Student: A glutamate juts from a helix of our target, a TraR/DksA family transcriptional regulator from Streptomyces. Our binder is a nanobody, numbered sequentially along its chain.

The target is: MALNTARVGSPEERTGVHQARRRLELEREVRLAQLDALNEAEPTADGVLVSQKNTVRRALIGIDKALARLNDGVYGTCRNCAQPFHAAQLEVRPLTRYCVTCQQRTG

The starting design is: QVQLQESGGGLVQAGGSLRLSCVASGRTSGITLRVWFRQAPGKERKFVAAIGKYRTRYAESVKGRFTISRDNAKNTVHLQMNSLKPEDTAVYYCHSEDVITGNEYWGKGTQVTVSS

Predicted complex (target, then binder):
């Protein structure tokens, strides 16, 4: 039975994609709640809360980009070479963008 | 240093109601209680509801049935659950973060079981 959605792979890949989506959705809600708490906190003279807000905003941008890649069927592949990541790597670092080889080449 | 404790779970018939509470204790400076999650057996933990000063958010599956509220003076967050369904059966967790340190805290959870 062919899947109606494009770019969904083997049953193991579909299971990993569903788990990754659920984890990213959970992380998104945690970060949104964190941002709400930071926005409600009293400003400090040292700017610590501004720095924390920016860190949370960047995390939310990364999560939203990963969710967009899930919707496009390309989540779990290197953005440079398109090779798939190992499922265990995605469980630990669901926002991974580049494989080790491509990270070493750029960094 | 900070402990979150959920309460108010139990066994209830479909269509019934429960009210969950979560209280923070210990060194709670910088702690705000604002979000509930749940985890059904064999499933991933899922968002239920969050409350902030400017907005309140609900998972689509609970909108209109659940109401989140909080009492900041008592370091308490509540979840009023009405019109309960068997699919609401789960362990319910509250979650908080210390805005000063960035540390995250989860409660131990309270079981909600909805029989048909």
């Amino acid at each position: 039975m062919a899947l109606n959605t494009a770019r969904v792979g083997s049953p193991e890949e579909r299971t990993g994609v569903h788990q990754a989506r659920r984890r990213l959705e959970l992380e998104r809600e945690v970060r949104l709640a964190q941002l709400d708490a930071l926005n409600e906190a009293e400003p400090t003279a040292d700017g610590v809360l501004v720095s924390q807000k920016n860190t949370v905003r960047r995390a939310l941008i990364g999560i939203d980009k990963a969710l967009a890649r899930l919707n496009d069927g390309v989540y779990g592949t290197c953005r440079n070479c398109a090779q798939p990541f190992h499922a265990a790597q995605l469980e630990v670092r669901p926002l991974t963008r580049y494989c080790v080889t491509c990270q070493q080449r750029t960094g | 240093q900070v402990q979150l404790q959920e309460s108010g779970g139990g066994l209830v018939q479909a269509g019934g109601s429960l009210r969950l509470s979560c209280v923070a204790s210990g060194r709670t400076s910088g702690i705000t209680l604002r979000v509930w999650f749940r985890q059904a057996p064999g499933k991933e933990r899922k968002f239920v509801a969050a409350i902030g000063k400017y907005r309140t958010r609900y998972a689509e599956s609970v909108k209109g049935r659940f109401t989140i509220s909080r009492d900041n003076a008592k370091n308490t967050v509540h979840l009023q659950m009405n019109s309960l369904k068997p699919e609401d059966t789960a362990v319910y967790y509250c979650h908080s973060e210390d805005v000063i340190t960035g540390n995250e805290y989860w409660g131990k959870g309270t079981q909600v079981t909805v029989s048909s």

How do they meet?

Tutor: Every structure and binding effect here is computed rather than measured. That glutamate, Glu40, shares an acidic stretch of the target with Glu29 and Asp36. Binder Arg34 and Arg70 form salt bridges to Glu40, Arg55 to Asp36, and Arg57 to Glu29. Framework Phe37 rests on target Leu26, Glu29 and Val30.

Student: The first trial is R55D, in CDR2. Does predicted binding improve on the starting design?

Tutor: No, it declines sharply. Binder Arg55 pairs with target Asp36, whereas the variant has no reliable pose. Aspartate probably turns that attraction into repulsion.

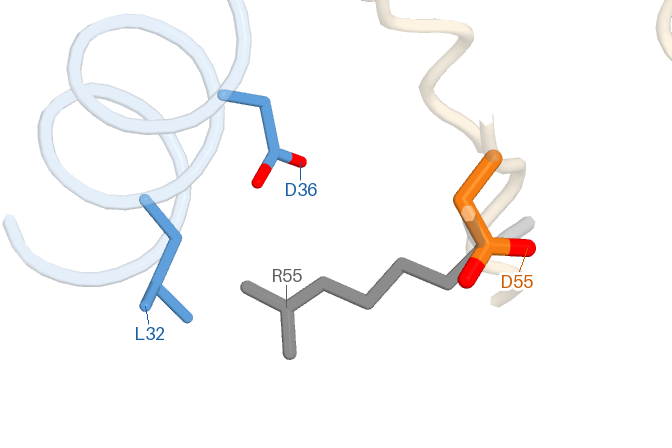
R55D overlaid on the earlier pose near target Leu32 and Asp36, with the old side chain gray, the new one orange and target residues blue. Each close-up shows one of several predicted models, with close polar atoms joined by dashes; the description keeps to bonds found in a majority of the models.

Student: My colleague thinks Y54R, next door, binds more poorly. Is that the prediction?

Tutor: Yes, it does worse. Binder Tyr54 has no consistent contact here, yet arginine leaves the docking uncertain. The contacts don't explain why.

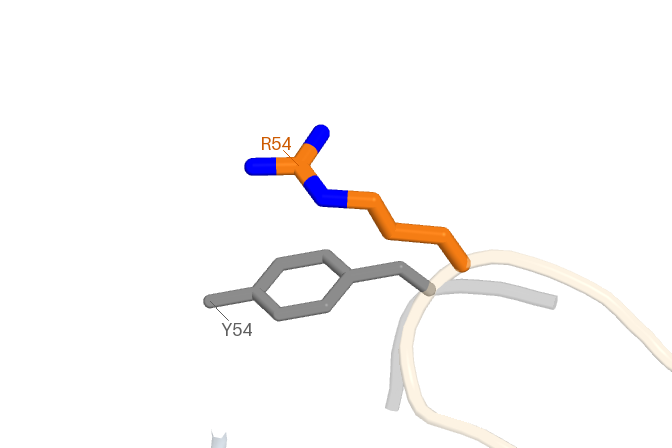
Y54R, with no target residue close enough to draw.

Student: Can T32L, in CDR1, out-bind the best design so far?

Tutor: No, it is predicted to fall short. Binder Thr32 only grazes target Ala37, and with leucine no dependable pose emerges. The larger side chain may not fit there.

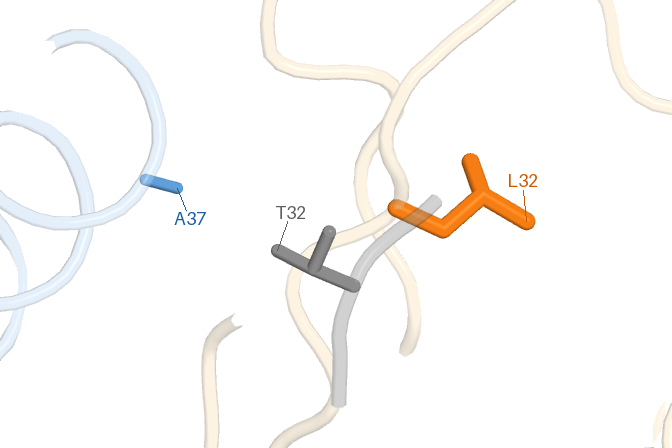
T32L beside target Ala37.

Student: Up, down or flat: what does R55K/R57V do to predicted binding?

Tutor: Down, a long way. Binder Arg55 pairs with target Asp36, while Arg57 pairs with Glu29 and leans on Leu32. The variant cannot be placed reliably. Lysine keeps its charge and valine has none, but neither substitution can be blamed separately.

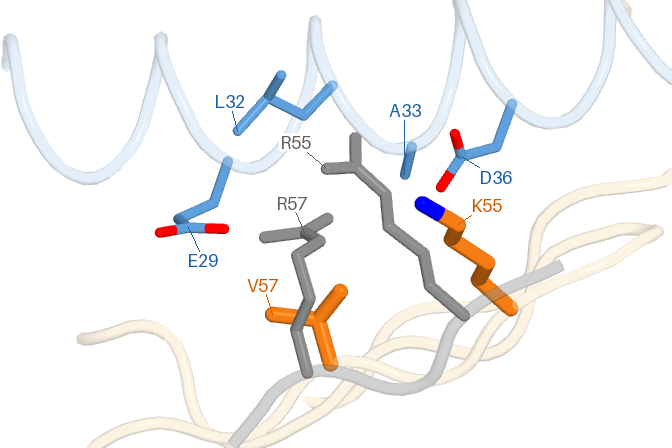
R55K/R57V overlaid on the earlier pose near target Glu29, Leu32, Ala33 and Asp36.

Student: Does E97Q, in CDR3, improve the modelled fit?

Tutor: Yes, predicted binding improves greatly, making this the best design so far. Like the glutamate, binder Gln97 lies against target Gln34 and hydrogen-bonds to it. The pose shifts, though: binder Leu33 settles onto target Ala33, Gln34 and Ala37, while binder Arg34 leaves Ala33, Ala37 and Glu40. I infer that shedding a negative charge helps against this acidic helix, since the amide can still hydrogen-bond.

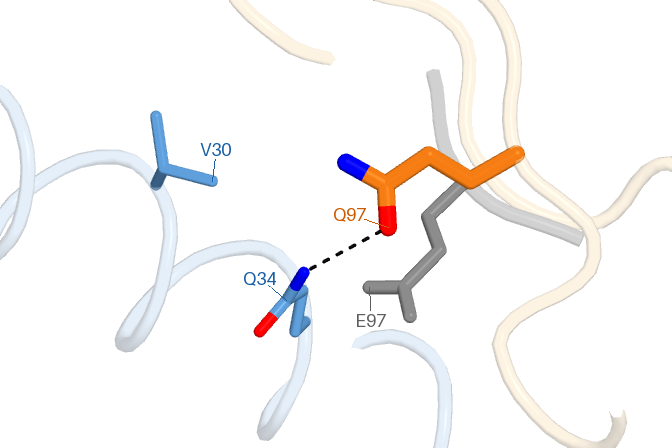
E97Q beside target Val30 and Gln34.

Student: With Gln97 carried forward, does L33Y/Y54H improve predicted binding?

Tutor: No, it drops steeply. In the shifted pose, binder Leu33 covers target Ala33, Gln34 and Ala37, and binder Tyr54 rests on Glu40, hydrogen-bonding through the backbone. The variant finds no convincing pose. Tyrosine may be too bulky at 33, but the histidine could also be responsible.

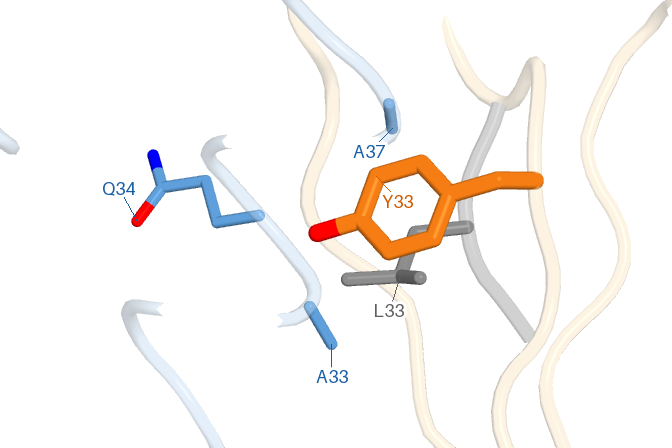
L33Y beside target Ala33, Gln34 and Ala37.

Student: My colleague expects G52S, in CDR2, to weaken binding. Do the predictions agree?

Tutor: No, binding is comparable. Binder Gly52 just brushes target Glu40, whereas serine hydrogen-bonds to it and nestles against Ala37. The small hydroxyl fits but brings no clear gain, so glycine stays.

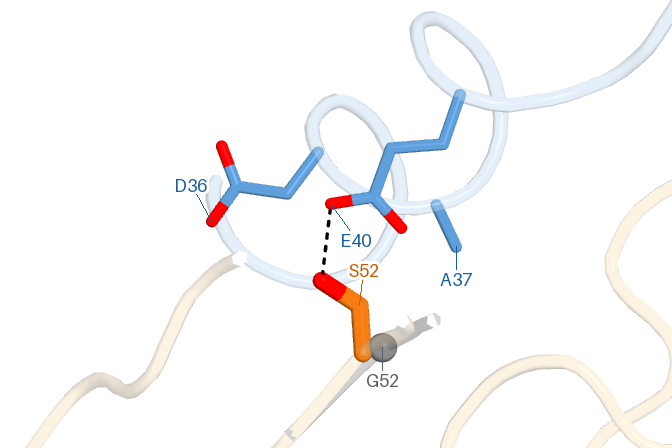
G52S beside target Asp36, Ala37 and Glu40.

Student: Can R55G beat the best design so far?

Tutor: No, its predicted binding is weaker. Binder Arg55 now lies against target Asp36, with a backbone hydrogen bond to Glu40. Glycine holds neither. Binder Tyr54 also loses Glu40 and Leu33 loses Gln34, despite gains elsewhere, including a salt bridge from Arg57 to target Glu29. Glycine's flexibility may loosen the loop.

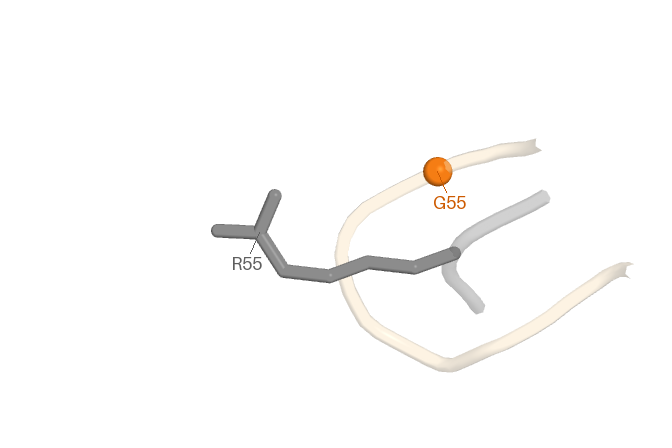
R55G with the old binder overlaid on the new pose and no target residue close enough to draw.

Student: Is predicted binding up, down or flat with G52S/R55L?

Tutor: Up, and this becomes the best design so far. Binder Ser52 again meets target Ala37 and hydrogen-bonds to Glu40. Leu55 keeps arginine's packing on Asp36 and its backbone bond to Glu40, while binder Leu33 loses Ala37. Serine alone ties, so leucine seems to contribute, at least alongside it. Position 55 apparently can do without a positive charge in this pose.

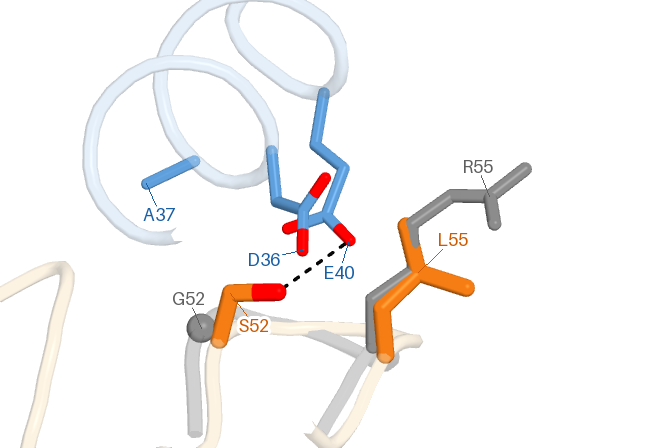
G52S/R55L beside target Asp36, Ala37 and Glu40.

Student: Keeping Ser52, Leu55 and Gln97, does R57Y/I100H improve the fit?

Tutor: No, predicted binding worsens greatly. Binder Arg57 stretches over target Leu32 and Ala33 to a salt bridge with Asp36. Ile100, in CDR3, touches target Leu49 and has a backbone hydrogen bond to Gln52. The variant has no trustworthy pose. Losing the charge or making a hydrophobic contact more polar could each be costly.

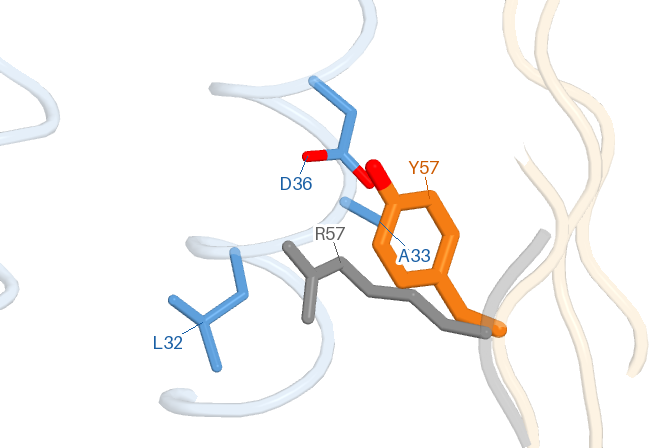
R57Y overlaid on the earlier pose near target Leu32, Ala33 and Asp36.

Student: Does I31T/L55R improve on the best design so far?

Tutor: No, predicted binding is on a par, so neither is kept. Binder Ile31 has no lasting contact, and threonine only skims target Ala37 and Ala41. Arg55 meets Asp36 and Glu40 as leucine does, though binder Lys53 stops packing against Glu40. This makes leucine's advantage less certain, although threonine could be masking a loss.

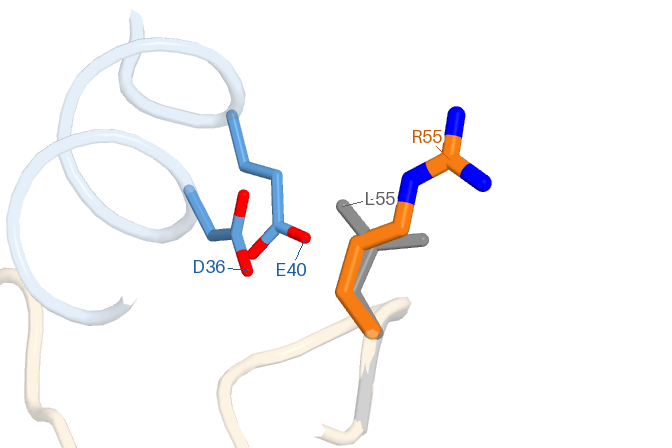
L55R beside target Asp36 and Glu40.

Student: My colleague suspects V99M, in CDR3, binds more poorly. Is that so?

Tutor: Yes, much more poorly in the prediction. Binder Val99 tucks against target Gln34, Ala37 and Leu38, with a backbone hydrogen bond to Gln52. Methionine keeps no stable contact and the pose moves, costing binder Leu55 its bond to Glu40 and Gln97 its packing on Gln34. Both side chains are hydrophobic, so valine's compact shape probably matters.

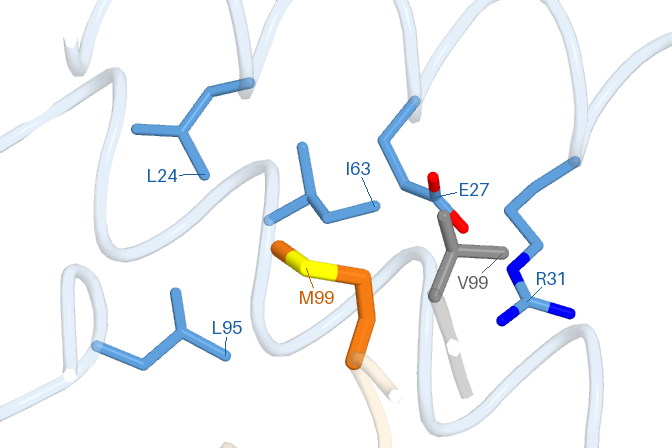
V99M with the old binder overlaid on the new pose, near target Leu24, Glu27, Arg31, Ile63 and Leu95.

Student: Can V99D out-bind the best design so far?

Tutor: No, it is predicted to fall far short, with no settled pose. Aspartate is near valine's size but would put a charge against target Ala37 and Leu38. Together with methionine, this suggests the spot needs something both small and nonpolar.

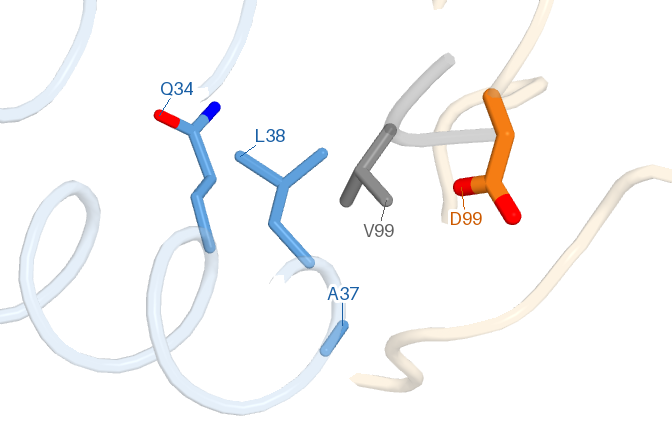
V99D overlaid on the earlier pose near target Gln34, Ala37 and Leu38.

Student: Up, down or flat for A50K/S52N, in CDR2?

Tutor: Predicted binding goes far down. Binder Ala50 scarcely reaches target Ala33, while lysine forms a salt bridge with Asp36. Asn52 still hydrogen-bonds to Glu40 but packs there instead of on Ala37. The pose shifts: binder Thr32 gains Glu40 and Leu33 trades Gln34 for Ala37, while Tyr54 and Leu55 lose their backbone bonds to Glu40. Either larger side chain may displace the loop, and the new salt bridge doesn't compensate.

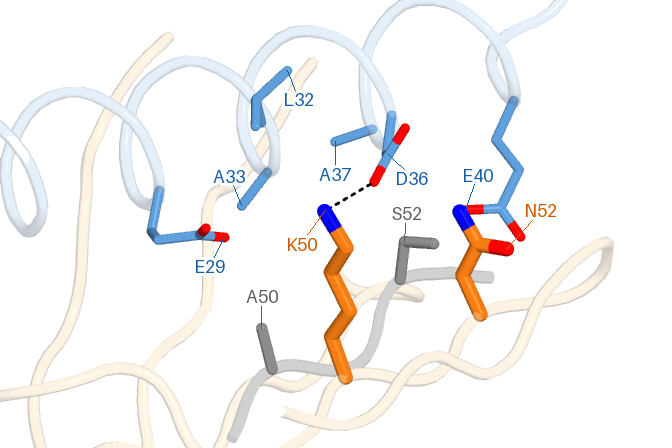
A50K/S52N near target Ala33, Asp36, Ala37 and Glu40.

Student: Does I100F improve complementarity?

Tutor: No, predicted binding worsens greatly. Binder Ile100 meets target Leu49 and Gln52, but phenylalanine yields no credible pose. A rigid ring may be too bulky for this spot.

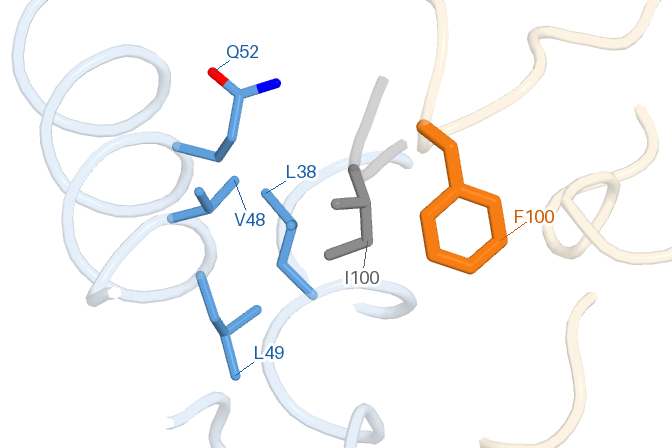
I100F overlaid on the earlier pose near target Leu38, Val48, Leu49 and Gln52.

Student: Does R57Y alone improve predicted binding?

Tutor: No, it declines sharply, and the docking is unresolved. So this substitution is damaging even without His100. Tyrosine might cover target Leu32 and Ala33, but cannot replace the salt bridge from binder Arg57 to Asp36, which likely anchors this side.

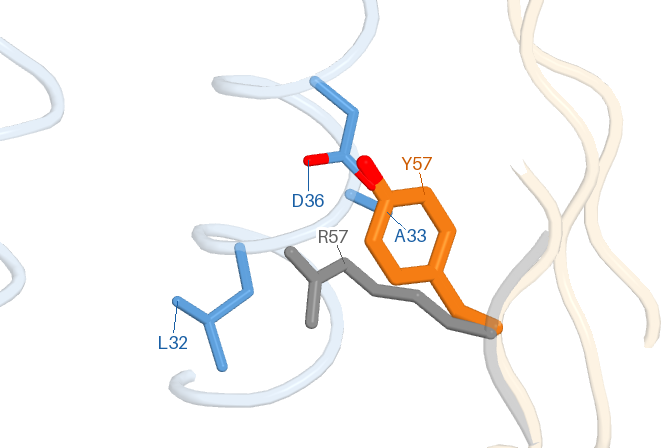
R57Y overlaid on the earlier pose beside target Leu32, Ala33 and Asp36.

Student: My colleague thinks L55F/I100L binds more poorly than the best design so far. Does it?

Tutor: Yes, it is predicted to be weaker. Binder Phe55 keeps leucine's contacts and adds packing on target Glu40, while Leu100 meets Leu49 and Gln52 as isoleucine does. Binder Lys53 loses its packing on Glu40, and Glu44 gains some on target Arg23. These small differences don't clearly explain the drop or single out either substitution.

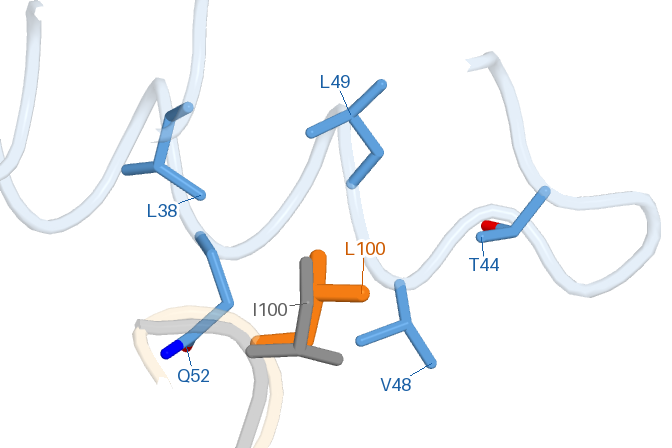
I100L beside target Leu38, Val48, Leu49 and Gln52.

Student: Which design is best overall?

Tutor: The one carrying G52S/R55L/E97Q. It is predicted to bind far better than the start, with moderate confidence in the modelled interface.

Its sequence is: QVQLQESGGGLVQAGGSLRLSCVASGRTSGITLRVWFRQAPGKERKFVAAISKYLTRYAESVKGRFTISRDNAKNTVHLQMNSLKPEDTAVYYCHSQDVITGNEYWGKGTQVTVSS

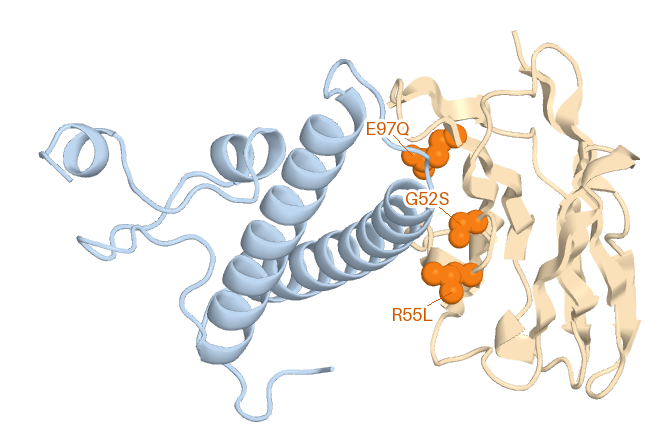
The final complex, with the target pale blue, the binder pale orange and side chains that differ from the start as orange spheres.

Student: What does this target want from a binder?

Tutor: The predictions favor a CDR2 loop that cradles target Glu40, with backbone hydrogen bonds at binder positions 53 to 55 and a small residue, serine in the best design, at 52. Position 55 takes leucine or arginine against Asp36, and 57 favors arginine for its salt bridge to that aspartate.

Facing target Gln34, they favor neutral glutamine at binder position 97, the clearest single gain, with Leu33 alongside. Compact valine at 99 suits target Ala37 and Leu38, and isoleucine at 100 suits Leu49. Framework Phe37 and Phe47 cover the target around Leu26, Glu29 and Val30, and Glu44 pairs with target Arg23, though no trial tests these.

They disfavor acidic side chains at binder positions 55, 97 and 99, glycine at 55, tyrosine at 57, methionine at 99 and phenylalanine at 100. Extra bulk or an added salt bridge brings no predicted benefit when it comes with a displaced loop.